Scientist: The target is a bacterial protein containing a DUF465 domain, and the site is a mostly helical surface mixing charged and aromatic side chains.

Its sequence is: MEKINKDLLDKLLGENFEFRKAYELHSDYKKKVEEMERKGFLKSDEEIERNRLKKLKLAQKDKMEEIILQYKNEGAGTR

The starting antibody Fv, numbered sequentially along each chain, is: VH: QVQLVQSGGEVKKPGASVKVSCKASGYTSRADLISWVRQAPGQGLEWMGWIIPFNGNTKYAQKVQGRVSMTIDTHTSTANMELRSLRSDDTAVYYCAKETYGDGSSSSGFVMAVWGQGTTVTVSS VL: DVVMTQSPLSLPVTLGQPASISCRSSQSVLNNFGENLLSWFQQRPGQSPRRLIYKASNRASGVPDRFSGSGSGTDFTLKISRVEAEDVGVYYCMQSLNAIPTFGGGTKVEIK

In silico complex, binder last:
Amino acid sequence: MEKINKDLLDKLLGENFEFRKAYELHSDYKKKVEEMERKGFLKSDEEIERNRLKKLKLAQKDKMEEIILQYKNEGAGTR
Amino acid sequence: QVQLVQSGGEVKKPGASVKVSCKASGYTSRADLISWVRQAPGQGLEWMGWIIPFNGNTKYAQKVQGRVSMTIDTHTSTANMELRSLRSDDTAVYYCAKETYGDGSSSSGFVMAVWGQGTTVTVSS
Amino acid sequence: DVVMTQSPLSLPVTLGQPASISCRSSQSVLNNFGENLLSWFQQRPGQSPRRLIYKASNRASGVPDRFSGSGSGTDFTLKISRVEAEDVGVYYCMQSLNAIPTFGGGTKVEIK
Repeated sequence: MEKINKDLLDKLLGENFEFRKAYELHSDYKKKVEEMERKGFLKSDEEIERNRLKKLKLAQKDKMEEIILQYKNEGAGTR
Repeated sequence: QVQLVQSGGEVKKPGASVKVSCKASGYTSRADLISWVRQAPGQGLEWMGWIIPFNGNTKYAQKVQGRVSMTIDTHTSTANMELRSLRSDDTAVYYCAKETYGDGSSSSGFVMAVWGQGTTVTVSS
Repeated sequence: DVVMTQSPLSLPVTLGQPASISCRSSQSVLNNFGENLLSWFQQRPGQSPRRLIYKASNRASGVPDRFSGSGSGTDFTLKISRVEAEDVGVYYCMQSLNAIPTFGGGTKVEIK
């Protein structure tokens, strides 16, 4: 879960289409993974699909973090 | 290829509310900003707010904050703008406008790429 | 709020001649990626606005190449290389930085 202040989040969601799309996709993948994990037990093909969704979710998180760093003029020495 | 079709014109009395609908057809994305802009007779364009379809997040212009509600029905691809406590100076043509997705650059850089036909709202006693 | 100032307010033009419209913003509209979030719209009489230019200089699909945009930061220009009768209308610039769009007051283009 990403912690940014509401003003920055609103600016990015309203200004930057790539951020908005990554945010949407991340939320969608997160919901799908949570629904699968709520079932308790997953068959092996379901386990493969859950892991695929987790990788896609992480990719969107990484994209959002890259955009945030560029918006903040990366100076903090973080990844 | 995207078309925005708005609801018909309305005549309202001061103190009433109005709801203007905007239905999108053609290719759309739940990440596309939907904006509302109005234009009083003989005047320029005034931004009222936007809504993000996938999560319902909104931003409203300060002038109408507290009187406006924007919603989206993603099943029908229909955005709605409700303006309450109408005054005579709310008489205007109300437009919806939609962002188009970009070419994959770092930002779309452009909102309001496609416009609806406008909805005339007249507020008079 | 970012104030957008257009000039002139009214621009009578001769068919076939060039026209130029200026737009200034009260602060830079350049985003963190070096893009000017400045758009131009045309509103013909009785019609909805139509986008012409986005990101200061990119022509929207279907817009004739006689329209061009230029500028950076706070000063922007829309040019029509040879005005045609169908170009009559009001032209608006708009900035959209920080997710709060603001429009210029408009420039009315009419044929002399």

Colleague: Every structure and outcome here reflects a computed picture of the interface, not a laboratory measurement.

Scientist: What does light N98S do?

Colleague: It makes a poorer predicted binder than the starting design. Light Asn98, in CDR-L3, rests against target Lys11 and makes a backbone hydrogen bond to target Glu15. Serine leaves no reliable pose, perhaps because it is too short to preserve that packing.

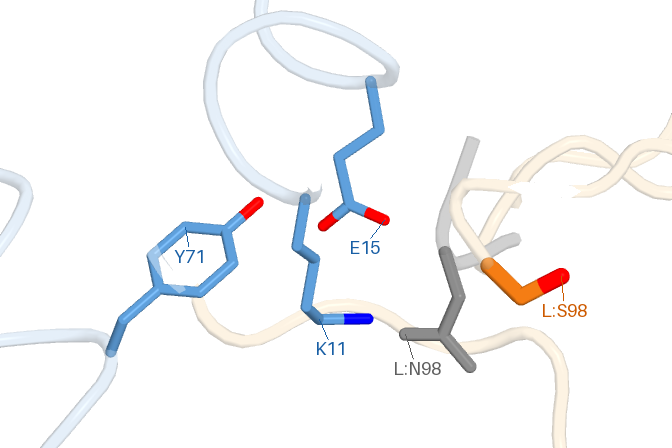
Light N98S near target Lys11 and Glu15, with the old side chain gray, the new one orange and target residues blue. In every panel, a dashed line is a polar contact in that particular model; the text counts only contacts that most of the models share.

Scientist: And heavy R30Y with heavy F54Q?

Colleague: The pair is predicted to bind worse. Heavy Arg30, in CDR-H1, forms salt bridges with target Glu24 and Asp28, while heavy Phe54, in CDR-H2, lies against target Arg20, Tyr23 and Glu24. The variant cannot be placed with confidence; losing either the charge or the ring could be responsible.

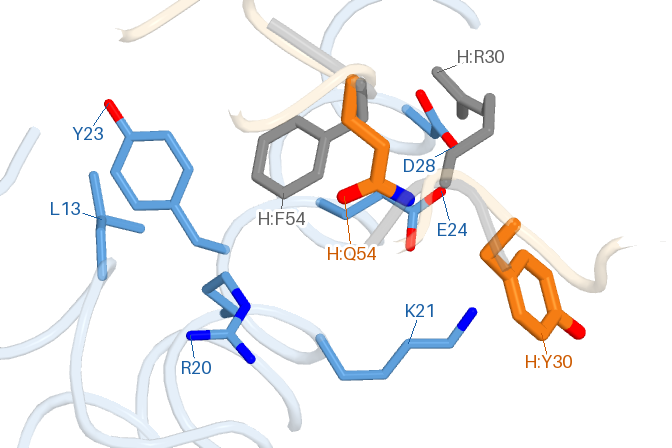
Heavy R30Y and F54Q overlaid on the earlier pose, near target Arg20, Tyr23, Glu24 and Asp28.

Scientist: What about heavy G104N, in CDR-H3?

Colleague: Predicted binding is about the same. The glycine only grazes target Glu18, and asparagine finds no lasting partner. Light Asn32 gains a hydrogen bond to target Tyr71, without evident benefit.

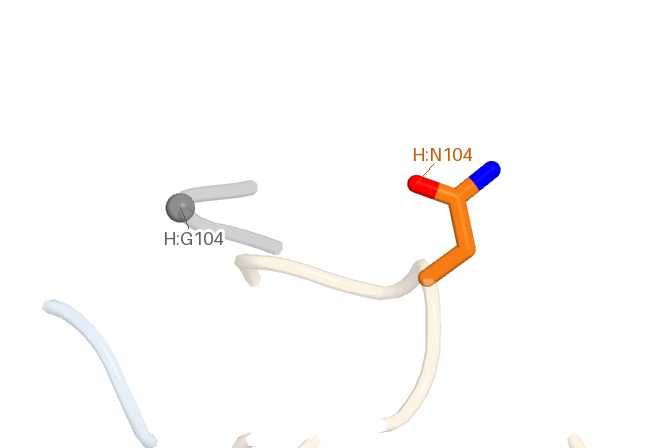
Heavy G104N, with the old binder overlaid on the new pose.

Scientist: How does heavy A31L fare?

Colleague: The modelled interaction holds level. Heavy Ala31, in CDR-H1, touches target Phe17 and Lys21 and makes a backbone hydrogen bond to target Arg20. Leucine keeps all that and adds packing against target Arg20 and Glu24, so the extra bulk seems to fit without helping.

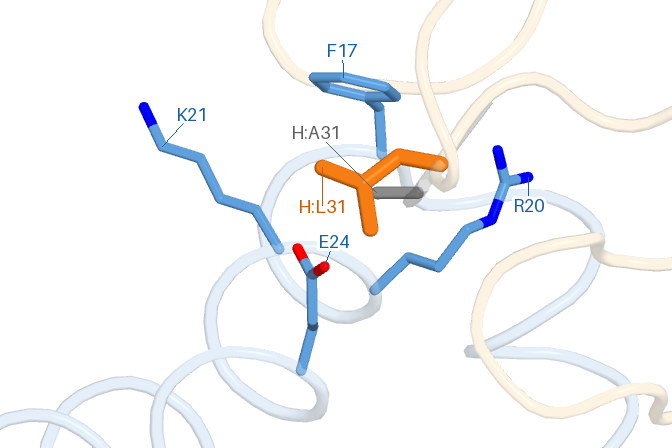
Heavy A31L beside target Phe17, Arg20, Lys21 and Glu24.

Scientist: And heavy S105D?

Colleague: It makes little difference to predicted binding. This CDR-H3 position loses its backbone hydrogen bond to target Glu18, while heavy Ser107 gains one to target Asn16, which may compensate.

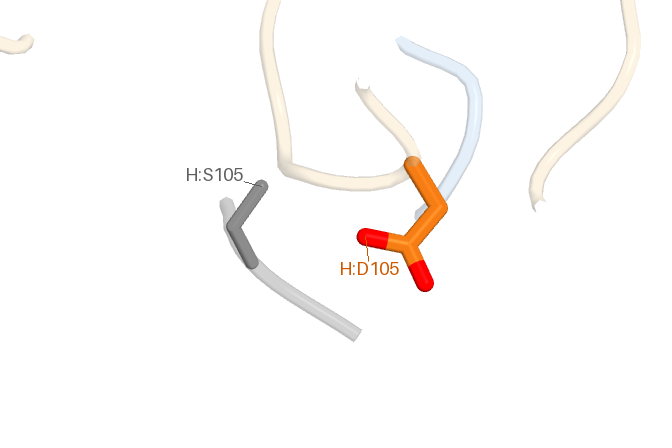
Heavy S105D, with the old binder overlaid on the new pose.

Scientist: Suppose heavy A31L comes with heavy L33I?

Colleague: The combination is expected neither to help nor to hurt. Heavy Leu31 behaves as before. Heavy Ile33, branched nearer the backbone than leucine, keeps the contact with target Arg20 and adds target Gly14, and heavy Lys59 meets target Asp10. More contacts need not mean a better design.

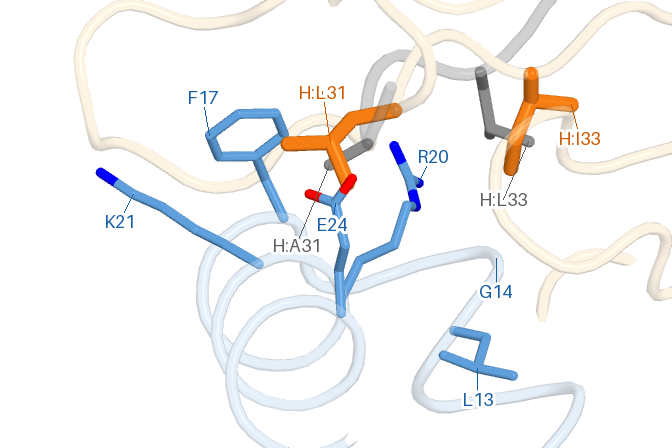
Heavy A31L and L33I near target Gly14, Phe17, Arg20 and Lys21.

Scientist: What follows from heavy S106H?

Colleague: Expected binding is essentially unchanged. Serine and histidine both merely brush target Glu18, which suggests this stretch of CDR-H3 is peripheral.

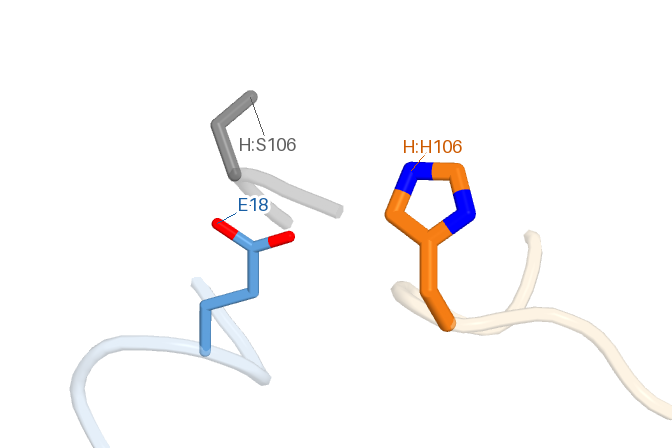
Heavy S106H near target Glu18, with the old binder overlaid on the new pose.

Scientist: And heavy F54Y?

Colleague: The modelled interaction gets weaker. Phenylalanine fits against target Arg20, Tyr23 and Glu24, but with tyrosine the pose becomes uncertain. The only addition is a hydroxyl, which may crowd the site or be costly to bury.

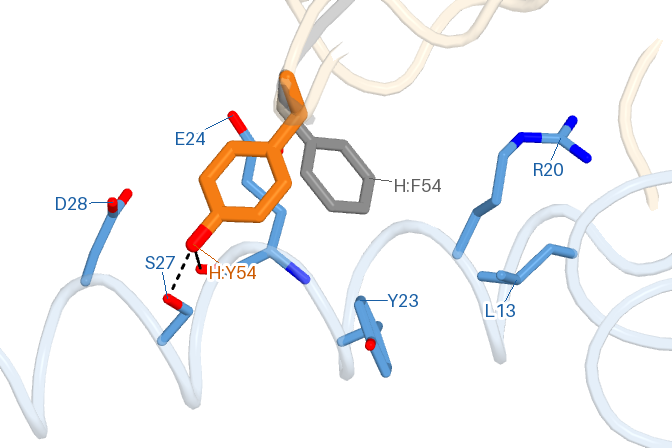
Heavy F54Y beside target Arg20, Tyr23 and Glu24.

Scientist: How about heavy A31V plus heavy N55D?

Colleague: Together they are expected to hurt. Heavy Ala31 sits against the target helix and heavy Asn55 skims target Tyr23, whereas the variant has no dependable pose. Since leucine is tolerated at heavy position 31, size alone is an unlikely cause; valine's branching or aspartate's charge might matter.

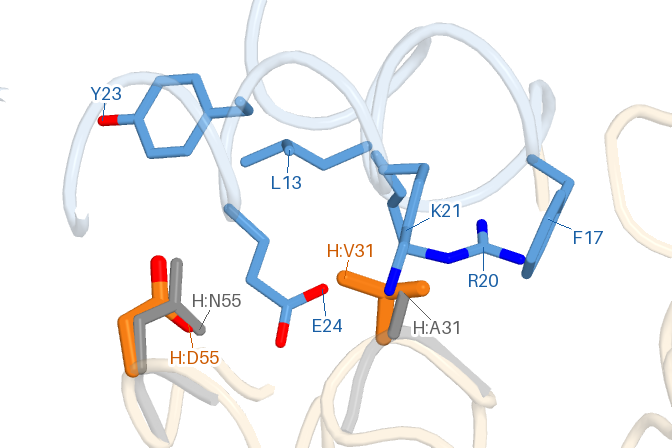
Heavy A31V and N55D overlaid on the earlier pose, near target Phe17, Arg20, Lys21 and Tyr23.

Scientist: And heavy N55S with light N98K?

Colleague: That variant is a poorer predicted binder, so the starting design remains the running best. Without a trustworthy pose, the old contacts with target Tyr23, Lys11 and Glu15 cannot be followed. A new lysine might repel target Lys11, but the effects of the two edits are not separated.

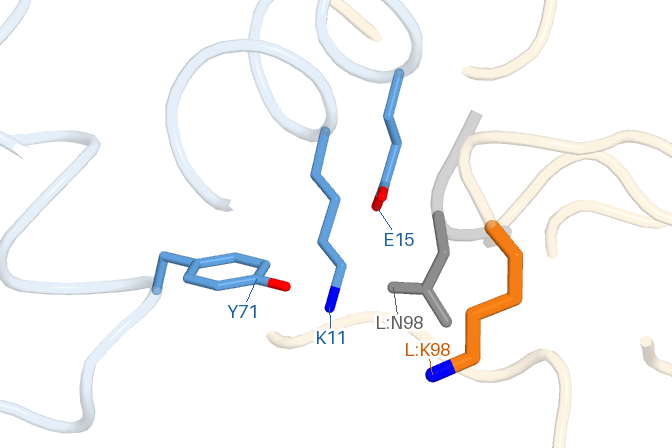
Light N98K overlaid on the earlier pose, near target Lys11, Glu15 and Tyr71.

Scientist: What does heavy N57H do?

Colleague: It is predicted to bind better and becomes the running best. In CDR-H2, the asparagine hardly reaches target Leu13. Histidine settles against that leucine and hydrogen bonds to target Asp10. Its ring offers both a flat face and polar nitrogens, which plausibly suits neighbouring hydrophobic and acidic groups.

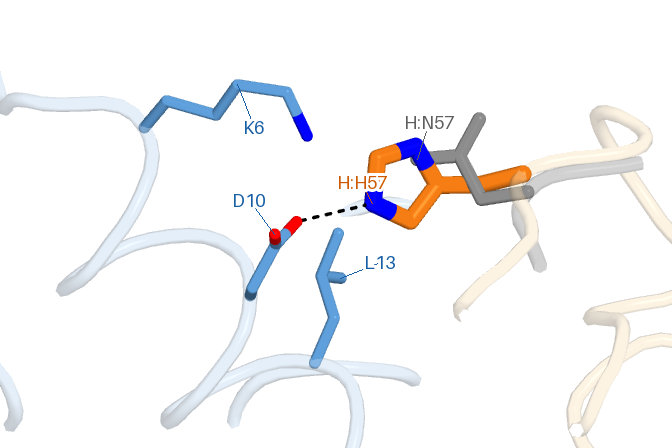
Heavy N57H near target Lys6, Asp10 and Leu13.

Scientist: On that background, what about heavy I34V?

Colleague: Predicted binding stays about level, and the edit is not kept. Neither residue at this CDR-H1 position holds a target contact. Heavy His57 loses its packing against target Leu13, at no apparent cost.

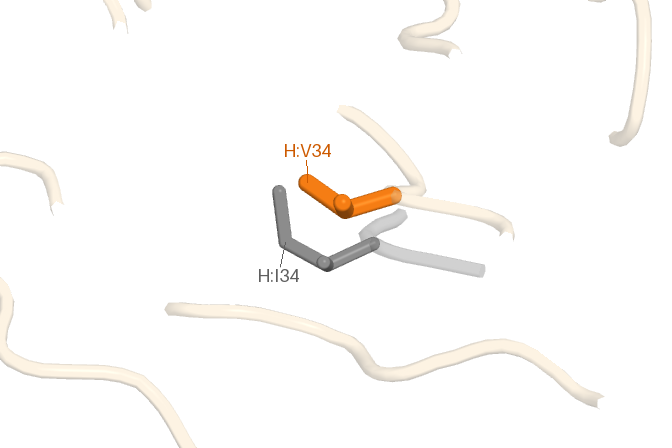
A close-up of heavy I34V.

Scientist: And light A99G?

Colleague: The modelled interaction gets stronger, and the edit is carried forward. Light Ala99, in CDR-L3, presses on target Gly14, whereas glycine only skirts target Lys11, Gly14 and Glu15. Relative to the running best, heavy Trp50 gains packing with target Leu13, and light Leu37 with target Glu15. Removing a methyl may let the surrounding loops seat better.

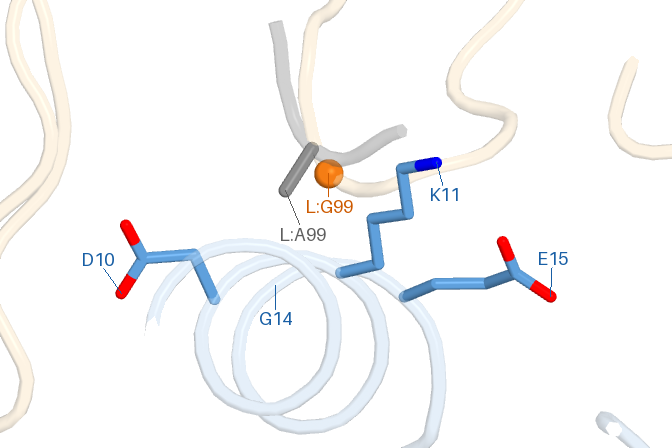
Light A99G near target Lys11, Gly14 and Glu15.

Scientist: How do heavy S29G and heavy G109R fare together?

Colleague: They give a better predicted binder, and both join the running best. Heavy position 29 loses a faint contact with target Lys21. In CDR-H3, heavy Arg109 lies against target Phe17, which glycine scarcely reaches, while heavy Tyr101 gives up its contact with that ring. Arginine's long chain and flat charged tip can suit an aromatic face, though neither edit can be credited alone.

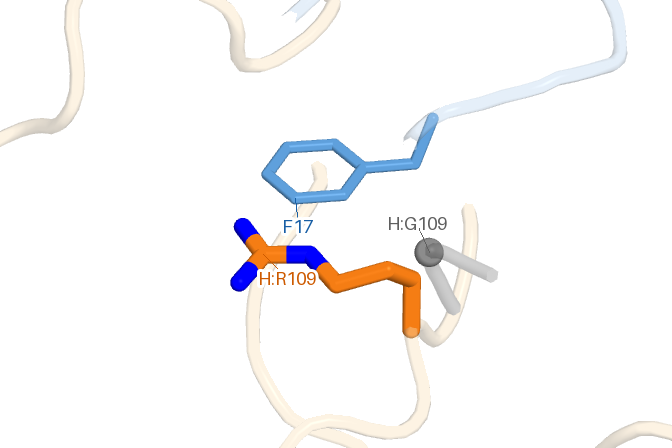
Heavy G109R beside target Phe17.

Scientist: What about heavy L33I with heavy R109G?

Colleague: This is predicted to bind worse, so neither is kept. Leucine and isoleucine both contact target Gly14 and Arg20 here. Glycine loses the arginine's packing against target Phe17, and heavy Tyr101 returns there. The lost arginine seems the likelier cause, since heavy L33I is tolerated alongside heavy A31L, but that is an inference.

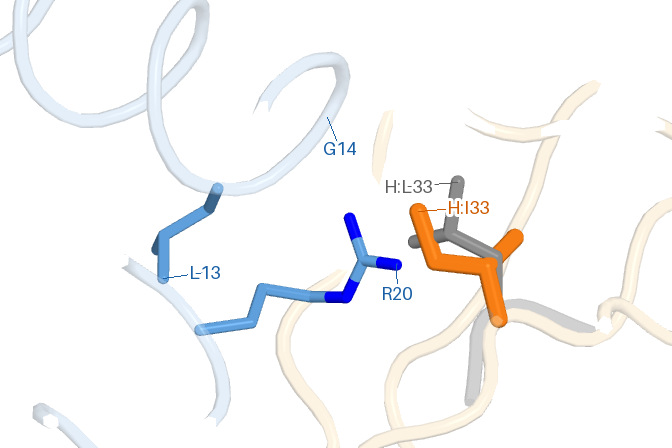
Heavy L33I near target Leu13, Gly14 and Arg20.

Scientist: And heavy E99R with light F33M?

Colleague: The modelled interaction gets far weaker. Heavy Glu99, in CDR-H3, forms a salt bridge with target Arg20. Arginine instead puts a positive charge beside it and leans on target Phe17, which heavy Arg109 loses. In CDR-L1, methionine keeps phenylalanine's contacts with target Gln70 and Tyr71, and light Asn32 gains a hydrogen bond to target Lys11.

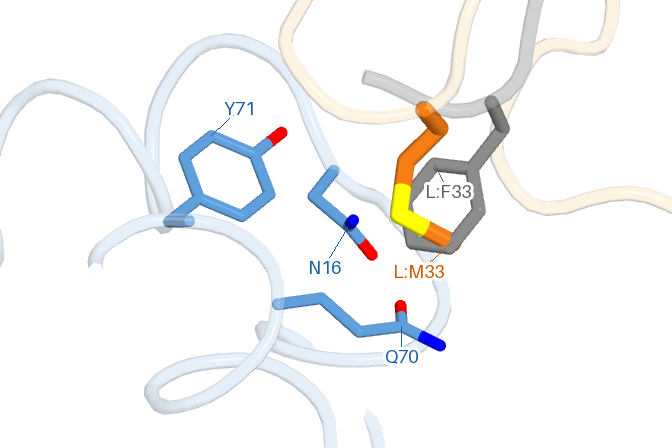
Light F33M near target Asn16, Gln70 and Tyr71.

Scientist: What does heavy E99R do alone?

Colleague: It is a far poorer predicted binder than the running best. The new arginine again touches target Phe17 and sits close to target Arg20. This edit is therefore enough for a large loss, probably because attraction becomes repulsion.

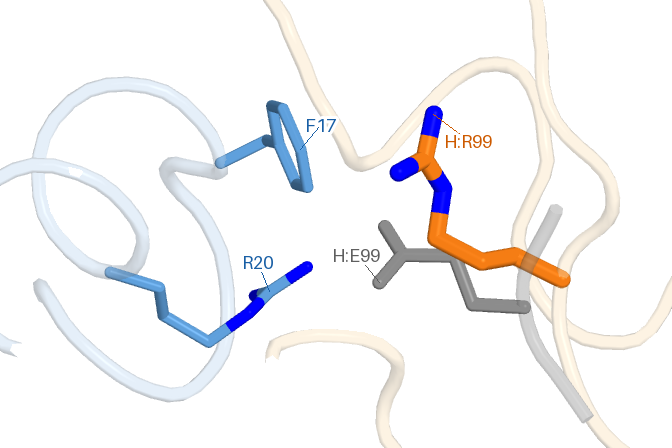
Heavy E99R beside target Phe17 and Arg20.

Scientist: Which design is best overall?

Colleague: The one carrying heavy S29G, N57H and G109R with light A99G. It is predicted to bind far better than the start, with moderate confidence in its interface.

Its sequence is: VH: QVQLVQSGGEVKKPGASVKVSCKASGYTGRADLISWVRQAPGQGLEWMGWIIPFNGHTKYAQKVQGRVSMTIDTHTSTANMELRSLRSDDTAVYYCAKETYGDGSSSSRFVMAVWGQGTTVTVSS VL: DVVMTQSPLSLPVTLGQPASISCRSSQSVLNNFGENLLSWFQQRPGQSPRRLIYKASNRASGVPDRFSGSGSGTDFTLKISRVEAEDVGVYYCMQSLNGIPTFGGGTKVEIK

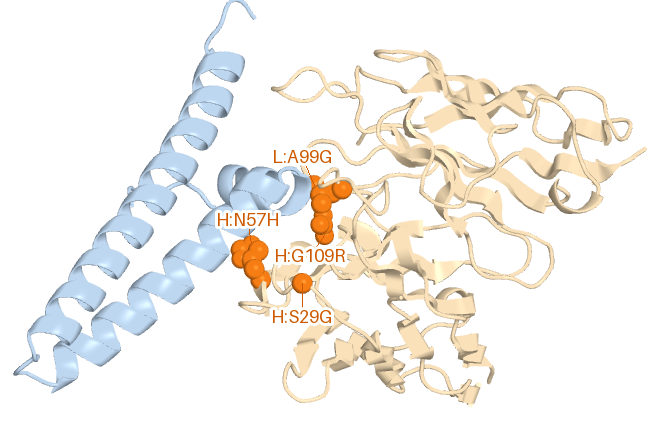
The final complex, with the target pale blue, the binder pale orange and side chains that differ from the start as orange spheres.

Scientist: So what does this target want from a binder?

Colleague: The predictions favor complementary charges, most clearly heavy Glu99 opposite target Arg20. Heavy Arg30 also pairs with target Glu24 and Asp28, and heavy Lys59 with target Asp10. Hydrophobic heavy Leu33, Trp50 and Ile52 cover the patch around target Leu13, Gly14 and Arg20, while heavy Phe54 and light Phe33 meet target Tyr23 and Tyr71 respectively.

They also favor a polar ring at heavy position 57, asparagine at light 98, glycine at light 99 and probably arginine at heavy 109, against target Phe17. They disfavor tyrosine at heavy 54 and, above all, arginine at heavy 99. Extra bulk at heavy 31 and the edits at heavy 104 to 106 bring no predicted gain.